A phenylalanine near the start of a short, greasy helix was the landmark of this site, on a Leptospira protein annotated as polyketide cyclase/dehydrase and lipid transport. The binder was an antibody Fv. The structures and binding effects below may be plausible, but they were all computed, never measured.

Target: MIETKVETLIHKPITEVFSYVRNMLNQTSYNKSIHSVEAINPEATEYKIKIDLGIFHLNEIYKIDEVKENKLIIASCTANGMKFTDRYEFIEDGNHCHLVISDKMELNGLFKLSEGLVKMNLKSQMNENLQSLKKNIESISL

Starting Fv: VH: DVQLQESGPSLVKPSQTLSLTCSVTGDSVTSGDWSWIRKFPGNRLEYMGYVDDDGDSYYNPSLKSRISITRDTSKNQYYLDLNSVTTEDTATYYCANLRNQYWGQGTLVTVSA VL: DIVLTQSPATLSVTPGNSVSLSCRASQSVNQFLHWYQQKSHESPRLLIKYVSILESGIPSRFRGRGRGTRFRLSINSVETEDFGMYFCQQLGPNTATFGGGTKLEIK

Computed backbone of the complex, before any changes:
């Protein structure tokens, strides 16, 4: 089990931060690991993603498992020998939003041998993605 | 300085169980994953399976009906049992830790009437 | 079940020349492809992990390339200590698979 947590303060109202993050099509604009994302159902709760996690190259379904408006998004992806769950937490901080992103990644079987290599880069990469997300949201003009 | 040493019989009769021991010194069998790999005459390698740090075992599907890999943490050993052997099971058997690349020297087991 | 096919089965080379060994997977193995060397009467030795990462202590004349289903091991300027068997290995979630091997021998 690899657990990673990153967080930042975004200088925009929580509703704008939540709306941007909830639209998973935006992932390609801030997440360097995601090469493509496509909603595959009308409710936009399932997405086909192509993602590069270093030694893992995935073409899988990213499912939004739970949404609490302006509070929480939980999403997951299951691939052969690996599963990850993302938790996006939105906390109001005056006129701004404290965004916490947590990832739990399970490597099964012999893929556990790669755990150290995956863990070494994961937090740094997630923090870079979060800062790009922050920059994108804060750059939106009214 | 981690060392792995295979031990067991060099000759086993068909239909019997091949039983091997790997003795580990310099590291704990509760730390990491501990594998068995064999080399056939003609130089083909086969990954047989492993026991993980929780004591759970995982096997090559081609062997799953007759293979068992277990450990004894008090002796710092892990074991291979291969049931119902045939002459096709004649091979050099290696114990190994693939994460750290620790390998035993290998032990030749001949299956012959 | 993943099958790894290595070619050629035997490769004869004069020391000082360069060679390239092929490994093909029956389905994508992502970057979970490793290369091992085994000399007579020795245990297998990891050369390259995750397609292209050289294991510590392995000479830089060894190089791995490839992705998905097609992989190659190159040895630049073969030395006499390089003769022996070479195996690709795929690492899956439930098991690992070795290729059939390539014998590198002196010409």
């Amino acid at each position: 089990m690899i657990e990673t947590k990153v967080e930042t303060l975004i200088h925009k109202p929580i509703t704008e931060v939540f709306s941007y993050v909830r639209n998973m099509l935006n992932q390609t604009s801030y997440n360097k690991s995601i090469h493509s994302v496509e909603a595959i159902n009308p409710e936009a709760t399932e997405y086909k993603i192509k993602i590069d996690l270093g030694i893992f190259h995935l073409n899988e379904i990213y499912k939004i498992d739970e949404v609490k408006e302006n509070k929480l998004i939980i999403a997951s992806c299951t691939a052969n020998g690996m599963k990850f769950t993302d938790r996006y937490e939105f906390i109001e901080d005056g006129n701004h939003c404290h965004l916490v992103i947590s990832d739990k990644m399970e490597l099964n079987g012999l893929f556990k041998l790669s755990e150290g290599l995956v863990k070494m880069n994961l937090k740094s990469q997630m923090n870079e993605n979060l800062q790009s997300l922050k920059k994108n949201i804060e750059s939106i003009s009214l | 300085d981690v060392q792995l040493q295979e031990s067991g019989p060099s000759l086993v009769k068909p239909s019997q169980t091949l039983s091997l021991t790997c003795s580990v010194t310099g590291d704990s069998v509760t730390s990491g994953d501990w594998s068995w790999i064999r080399k056939f005459p003609g130089n083909r390698l086969e990954y047989m399976g492993y026991v993980d740090d929780d004591g759970d075992s995982y096997y090559n599907p081609s062997l799953k009906s007759r293979i068992s890999i277990t450990r004894d943490t008090s002796k710092n050993q892990y074991y291979l049992d291969l049931n119902s052997v045939t002459t096709e099971d004649t091979a050099t058997y290696y114990c190994a830790n693939l994460r750290n690349q620790y390998w035993g020297q290998g032990t030749l087991v001949t299956v012959s009437a | 079940d993943i099958v790894l096919t290595q070619s050629p089965a035997t490769l004869s080379v004069t020391p000082g020349n360069s060679v390239s060994l092929s490994c093909r997977a029956s389905q994508s193995v992502n970057q979970f492809l490793h290369w091992y060397q085994q000399k007579s009467h020795e245990s297998p030795r990891l050369l390259i992990k995750y397609v292209s990462i050289l294991e510590s202590g392995i000479p830089s004349r060894f190089r791995g390339r490839g992705r998905g289903t097609r992989f190659r091991l190159s040895i630049n300027s073969v030395e006499t200590e390089d003769f022996g068997m070479y195996f690709c290995q795929q690492l899956g979630p439930n098991t690992a698979t070795f290729g059939g091997g390539t014998k590198l021998e002196i010409k």

Numbering runs sequentially along each chain, so these aren't Kabat numbers. Binder residues carry VH or VL, and bare residues are the target's. The phenylalanine was F111, in a helix with L110, K112, L113, S114 and L117. Nearby lay the I55 loop, the F56 and H57 strand, and the loop residues N80, G81, N108 and G109. At the start, CDR-L1 covered I55 to H57 and reached F111, CDR-L2 met I55, S114 and L117, CDR-L3 sat over L110 and F111, and VH touched the stretch from G109 to L113. Each mutant was compared with the baseline, meaning the best design up to that point.

In the VL P93→T mutant, the predicted hold on the target was weaker. This CDR-L3 proline had rested against N80, G81 and F111 and made a backbone hydrogen bond with L110. With threonine, the complex could not be modelled reliably. Proline restricts its own backbone, so it may have been holding the loop in a shape that suited this spot.

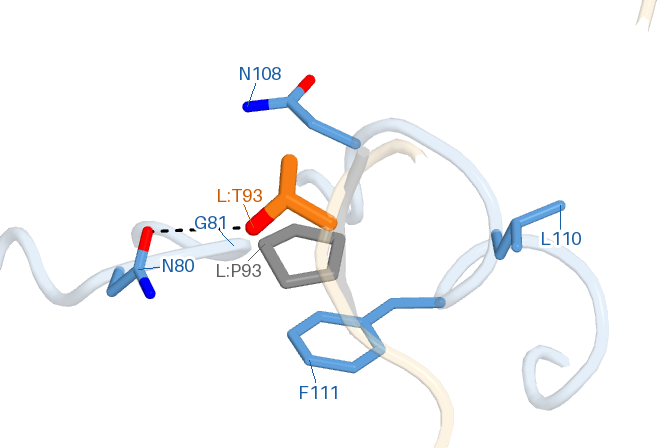
VL P93→T near N80, G81, L110 and F111, with the old side chain gray, the new one orange and target residues blue. Each close-up shows one of several predicted models, with close polar atoms joined by dashes; a bond that most other predictions lack is treated as absent in the text.

The thing to know about VL Q31→S is that it greatly strengthened the predicted interaction. The glutamine, in CDR-L1, had simply leaned on I55 and H57. Serine kept touching I55, formed a backbone-to-backbone hydrogen bond with it, and hydrogen-bonded to H57. VL N30 also reached F56, and the framework residue VL R67 gained a salt bridge with the target's D52. A shorter side chain probably let the loop settle closer to the strand. This became the baseline.

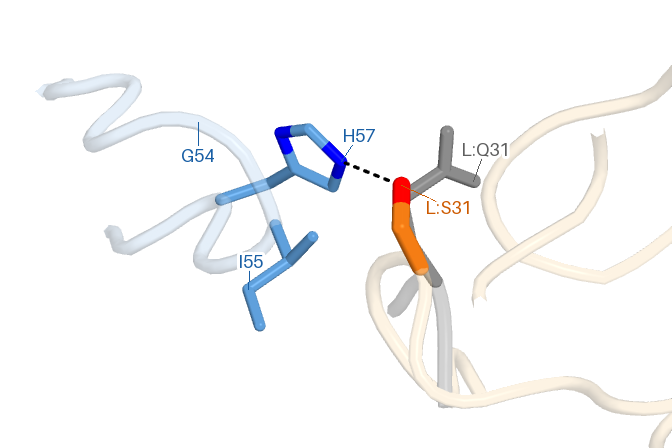
VL Q31→S beside G54, I55 and H57.

Predicted binding after VL L91→W was reduced. The CDR-L3 leucine had been against L110, whereas tryptophan met L113 instead. VH D33 picked up L113 too, but the salt bridge from VL R67 to D52 disappeared. The bulky ring may have nudged the whole Fv out of position.

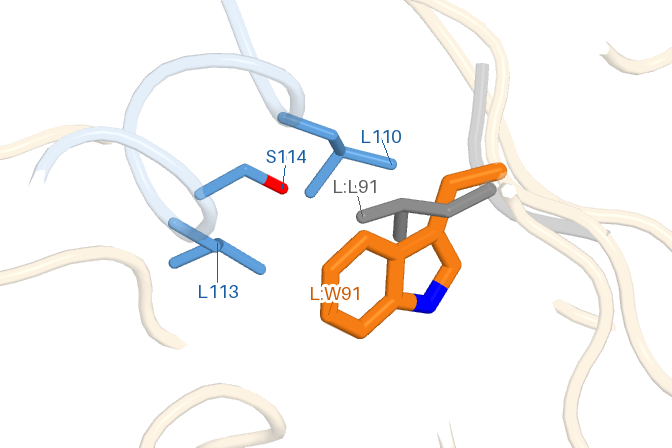
VL L91→W with L110, L113 and S114.

When VL N94→Y was introduced into the baseline, predicted binding improved. The asparagine, also in CDR-L3, had only grazed L110, while tyrosine lay against G109. Glycine leaves its backbone exposed, which plausibly gave a flat ring somewhere to rest. The change was carried forward.

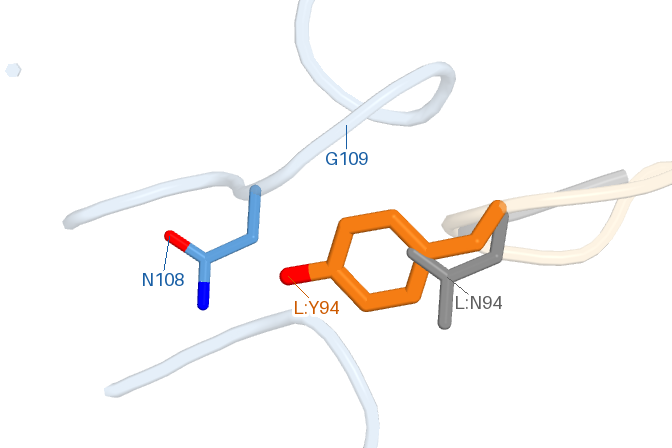
VL N94→Y next to N108 and G109.

As a result of VL L91→W, now tried with VL Y94 present, predicted affinity was lost. This time tryptophan kept the leucine's contact with L110 and added L113, and VL F32 reached S114. The added contacts didn't explain the drop, but both attempts suggested that leucine was the better size here.

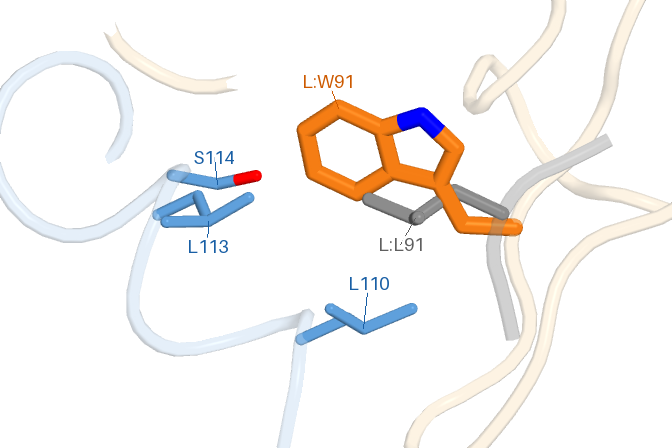
VL L91→W on the VL Y94 background, with L110, L113 and S114.

In the VL N30→F mutant, the modelled grip was much weaker. This CDR-L1 asparagine had touched F56 and H57 and hydrogen-bonded to the H57 backbone. Phenylalanine kept only the side-by-side contact with H57. An exposed strand backbone offers hydrogen bonds that an amide can satisfy and a phenyl ring cannot, which likely accounted for much of the loss.

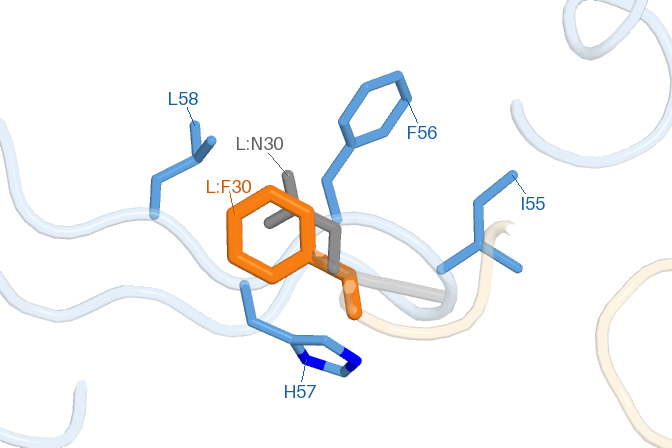
VL N30→F along I55, F56, H57 and L58.

As for VL I53→F, it left the predicted interaction about where it was. Both side chains met L117 from CDR-L2, and the mutant also brought VL F32 against S114. Either hydrophobic shape seemed adequate for covering that leucine, and the baseline kept isoleucine.

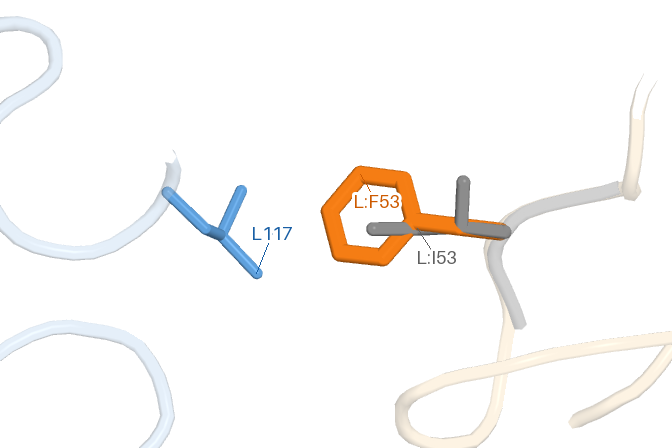
VL I53→F beside L117.

Binding after VH Y50→I was predicted to fall. In CDR-H2, isoleucine contacted L110 just as tyrosine had. VH D52 and VH D54 gained salt bridges with K112 and VH D33 reached L113, while across the interface VL N30 lost F56. One reading is that the Fv shifted toward the helix, and that salt bridges to a flexible lysine were poor compensation.

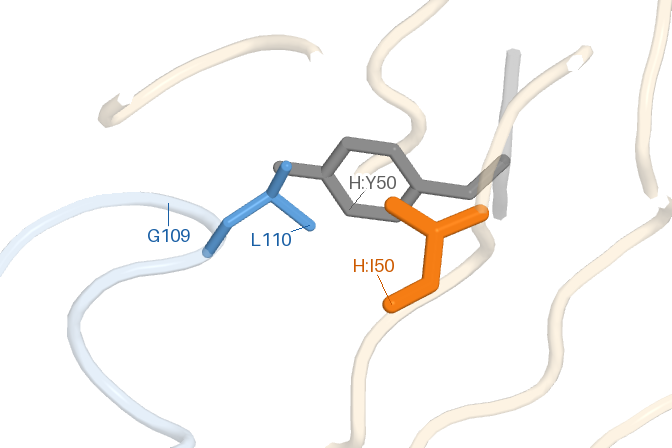
VH Y50→I near G109 and L110.

With VL F32→Y put into the baseline, predicted binding declined sharply. The CDR-L1 phenylalanine had nestled among I55, F56 and F111, and the tyrosine mutant gave no trustworthy placement of the Fv. The only chemical difference was a hydroxyl, which may have found neither room nor a hydrogen-bonding partner in that oily cluster.

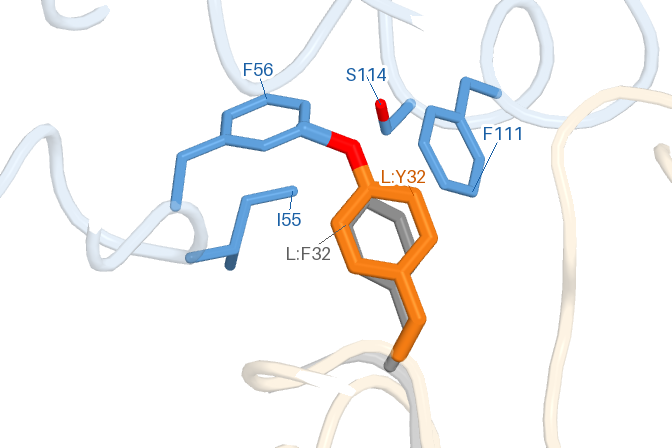
VL F32→Y among I55, F56, F111 and S114.

As a result of VL F32→L, predicted affinity was gained. Leucine reached the same I55, F56 and F111, and VL S31 came into closer contact with H57. Taken with the tyrosine result, this suggested a snug, nonpolar space where aromaticity was unnecessary and a smaller side chain let the loop seat better. This mutant became the baseline.

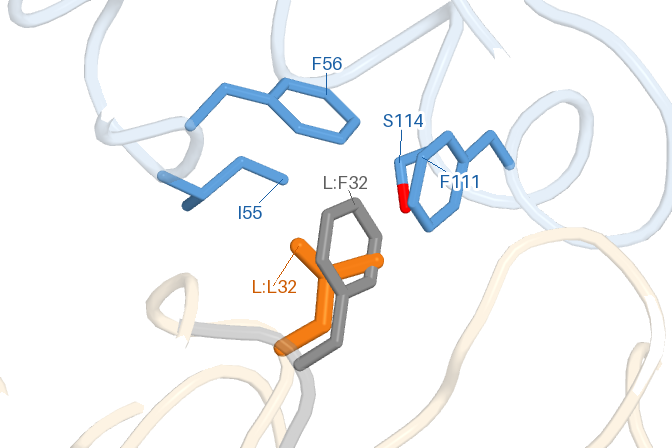
VL F32→L among I55, F56, F111 and S114.

In the VL G92→D mutant, the predicted hold was essentially unchanged. Glycine and aspartate alike only brushed L110 and F111 from CDR-L3, although VL R67 gained a contact with H57. The carboxylate apparently stayed clear enough of the hydrophobic patch to cost little. Glycine was retained.

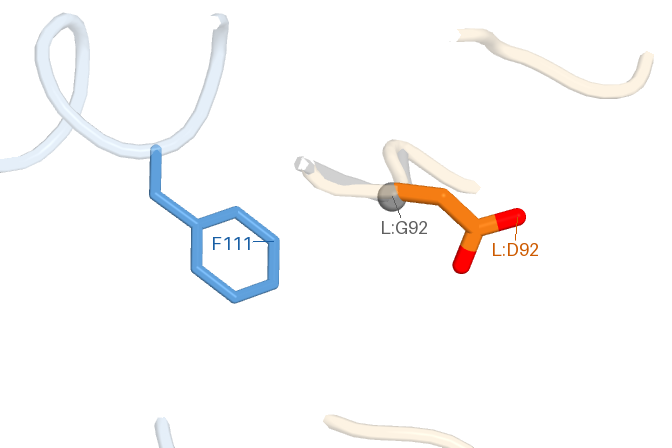
VL G92→D near F111.

What VL V29→Y did was weaken the predicted interaction. The CDR-L1 valine had made only glancing contact with H57. Tyrosine added an equally marginal touch on F111, and VL S31 lost its snug fit against H57. Valine may have mattered mostly as a support for the loop, which the larger ring disturbed.

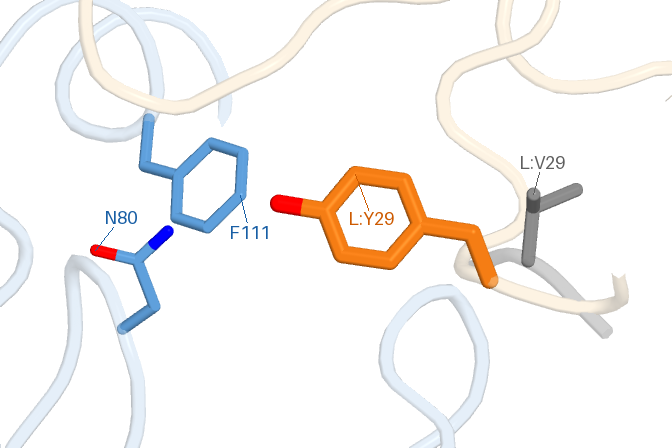
VL V29→Y with N80 and F111.

Modelled binding after VL P93→Q was lower. Glutamine kept the backbone bond with L110 and the contacts with G81 and F111, and it hydrogen-bonded to the G81 backbone, but it no longer lay against N80. VH Y47 replaced VH D33 against L110, VL S31 loosened against H57, and VL L32 lost I55. The new hydrogen bond seemed not to pay for the poorer seating of CDR-L1.

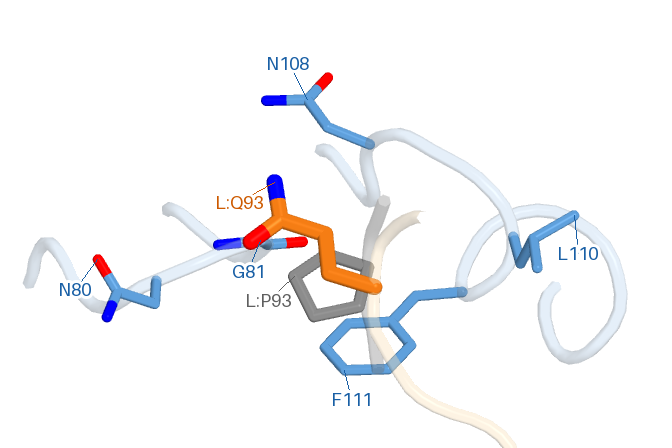
VL P93→Q with N80, G81, N108, L110 and F111.

When VL S31→P went into the baseline, predicted binding dropped steeply. Serine had been touching and hydrogen-bonding to both I55 and H57, whereas the proline mutant yielded no dependable model of the complex. Proline has neither a backbone NH nor a hydroxyl, so it was probably unable to pair with the target in the same way.

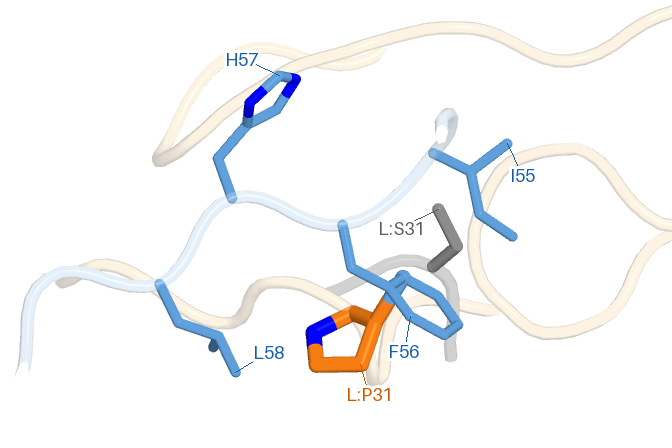
VL S31→P along I55, F56, H57 and L58.

As a result of VL T95→W, a great deal of predicted affinity was lost. The CDR-L3 threonine had hardly reached L110, and the mutant's position on the target was too uncertain to interpret. So faint a contact could not explain the loss, though tryptophan might have crowded its own loop or the neighboring VH.

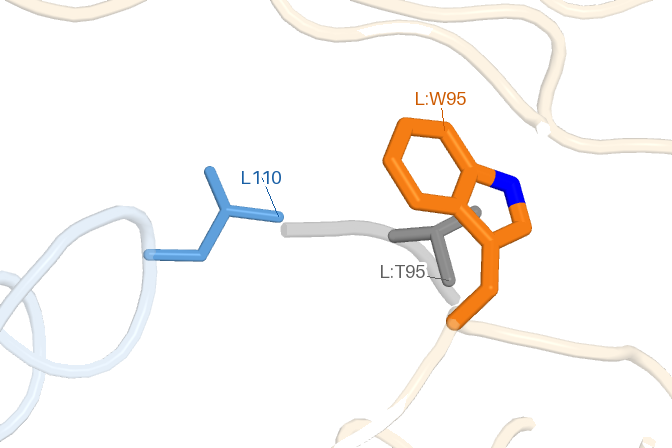
VL T95→W near L110, with the mutant laid onto the baseline's pose.

In the VL Y50→W mutant, the computed hold was weaker. This CDR-L2 tyrosine had lain across I55, S114 and L117 while hydrogen-bonding to S114. Tryptophan covered those residues plus L113, and VL N30 gained contact with H57, but the bond to S114 was gone. A well-placed hydroxyl appeared to be worth more than extra ring surface.

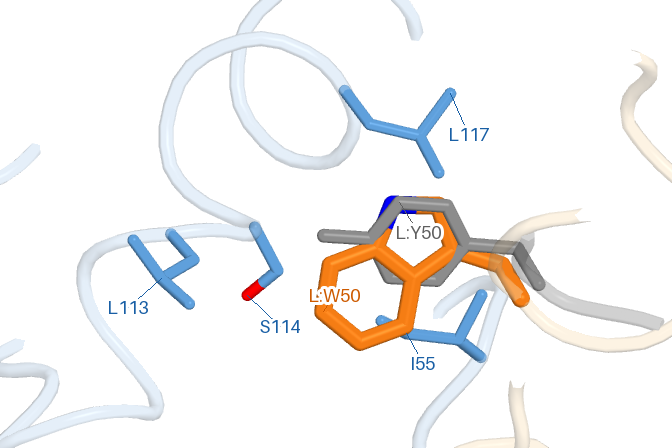
VL Y50→W with I55, L113, S114 and L117.

The thing to know about VL P93→R is that it greatly weakened the predicted interaction. Arginine preserved the proline's contacts with N80, G81, F111 and the L110 backbone, and added a hydrogen bond to N80. Elsewhere VH Y47 again took over from VH D33 at L110, and VL Y94 lost a contact with N108. Those shifts hardly explained so large a drop. Since threonine and glutamine had also done worse, proline's compact, rigid ring was the likeliest thing missing.

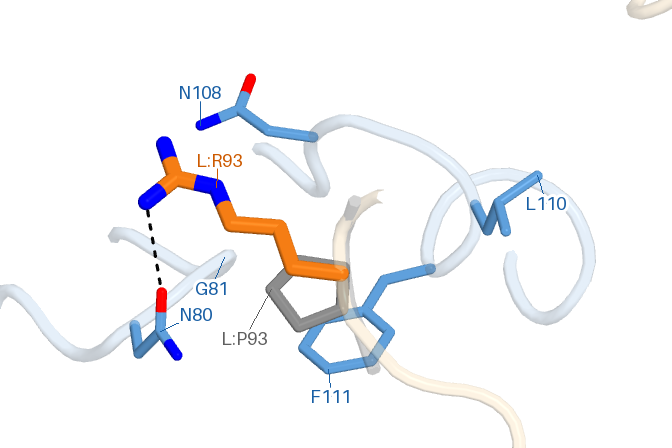
VL P93→R with N80, G81, N108, L110 and F111.

The best design overall was VL Q31→S/F32→L/N94→Y, with VH untouched. It was predicted to bind far better than the starting Fv, and its interface was modelled with confidence.

Final Fv: VH: DVQLQESGPSLVKPSQTLSLTCSVTGDSVTSGDWSWIRKFPGNRLEYMGYVDDDGDSYYNPSLKSRISITRDTSKNQYYLDLNSVTTEDTATYYCANLRNQYWGQGTLVTVSA VL: DIVLTQSPATLSVTPGNSVSLSCRASQSVNSLLHWYQQKSHESPRLLIKYVSILESGIPSRFRGRGRGTRFRLSINSVETEDFGMYFCQQLGPYTATFGGGTKLEIK

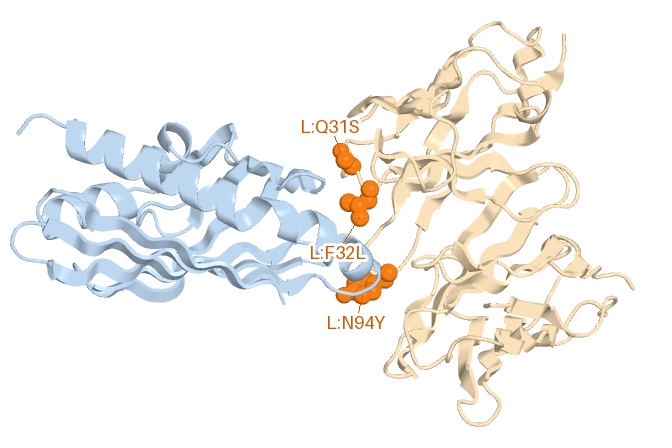
The final complex, with the target pale blue, the binder pale orange and the side chains that differ from the start as orange spheres.

For this target, the predictions favored a close fit of CDR-L1 against I55, F56 and H57. That meant asparagine at VL 30 to bond to the strand backbone, a small polar serine at VL 31, and a compact, nonpolar leucine at VL 32 reaching F111, with VL R67 pairing with D52 alongside. Around the start of the helix, they favored leucine at VL 91 and tyrosine at VH 50 against L110, proline at VL 93 against N80, G81 and F111, and tyrosine at VL 94 over N108 and G109. Farther along, tyrosine at VL 50 supplied the hydrogen bond to S114, and either hydrophobe tried at VL 53 served for L117.

They disfavored large aromatics at VL 29, 30, 91 and 95, tryptophan at VL 50, proline at VL 31, a hydroxyl-bearing ring at VL 32, and every replacement tried for VL P93. Extra salt bridges to K112 or hydrogen bonds to N80 and G81 were not enough to raise predicted binding when the fit elsewhere suffered.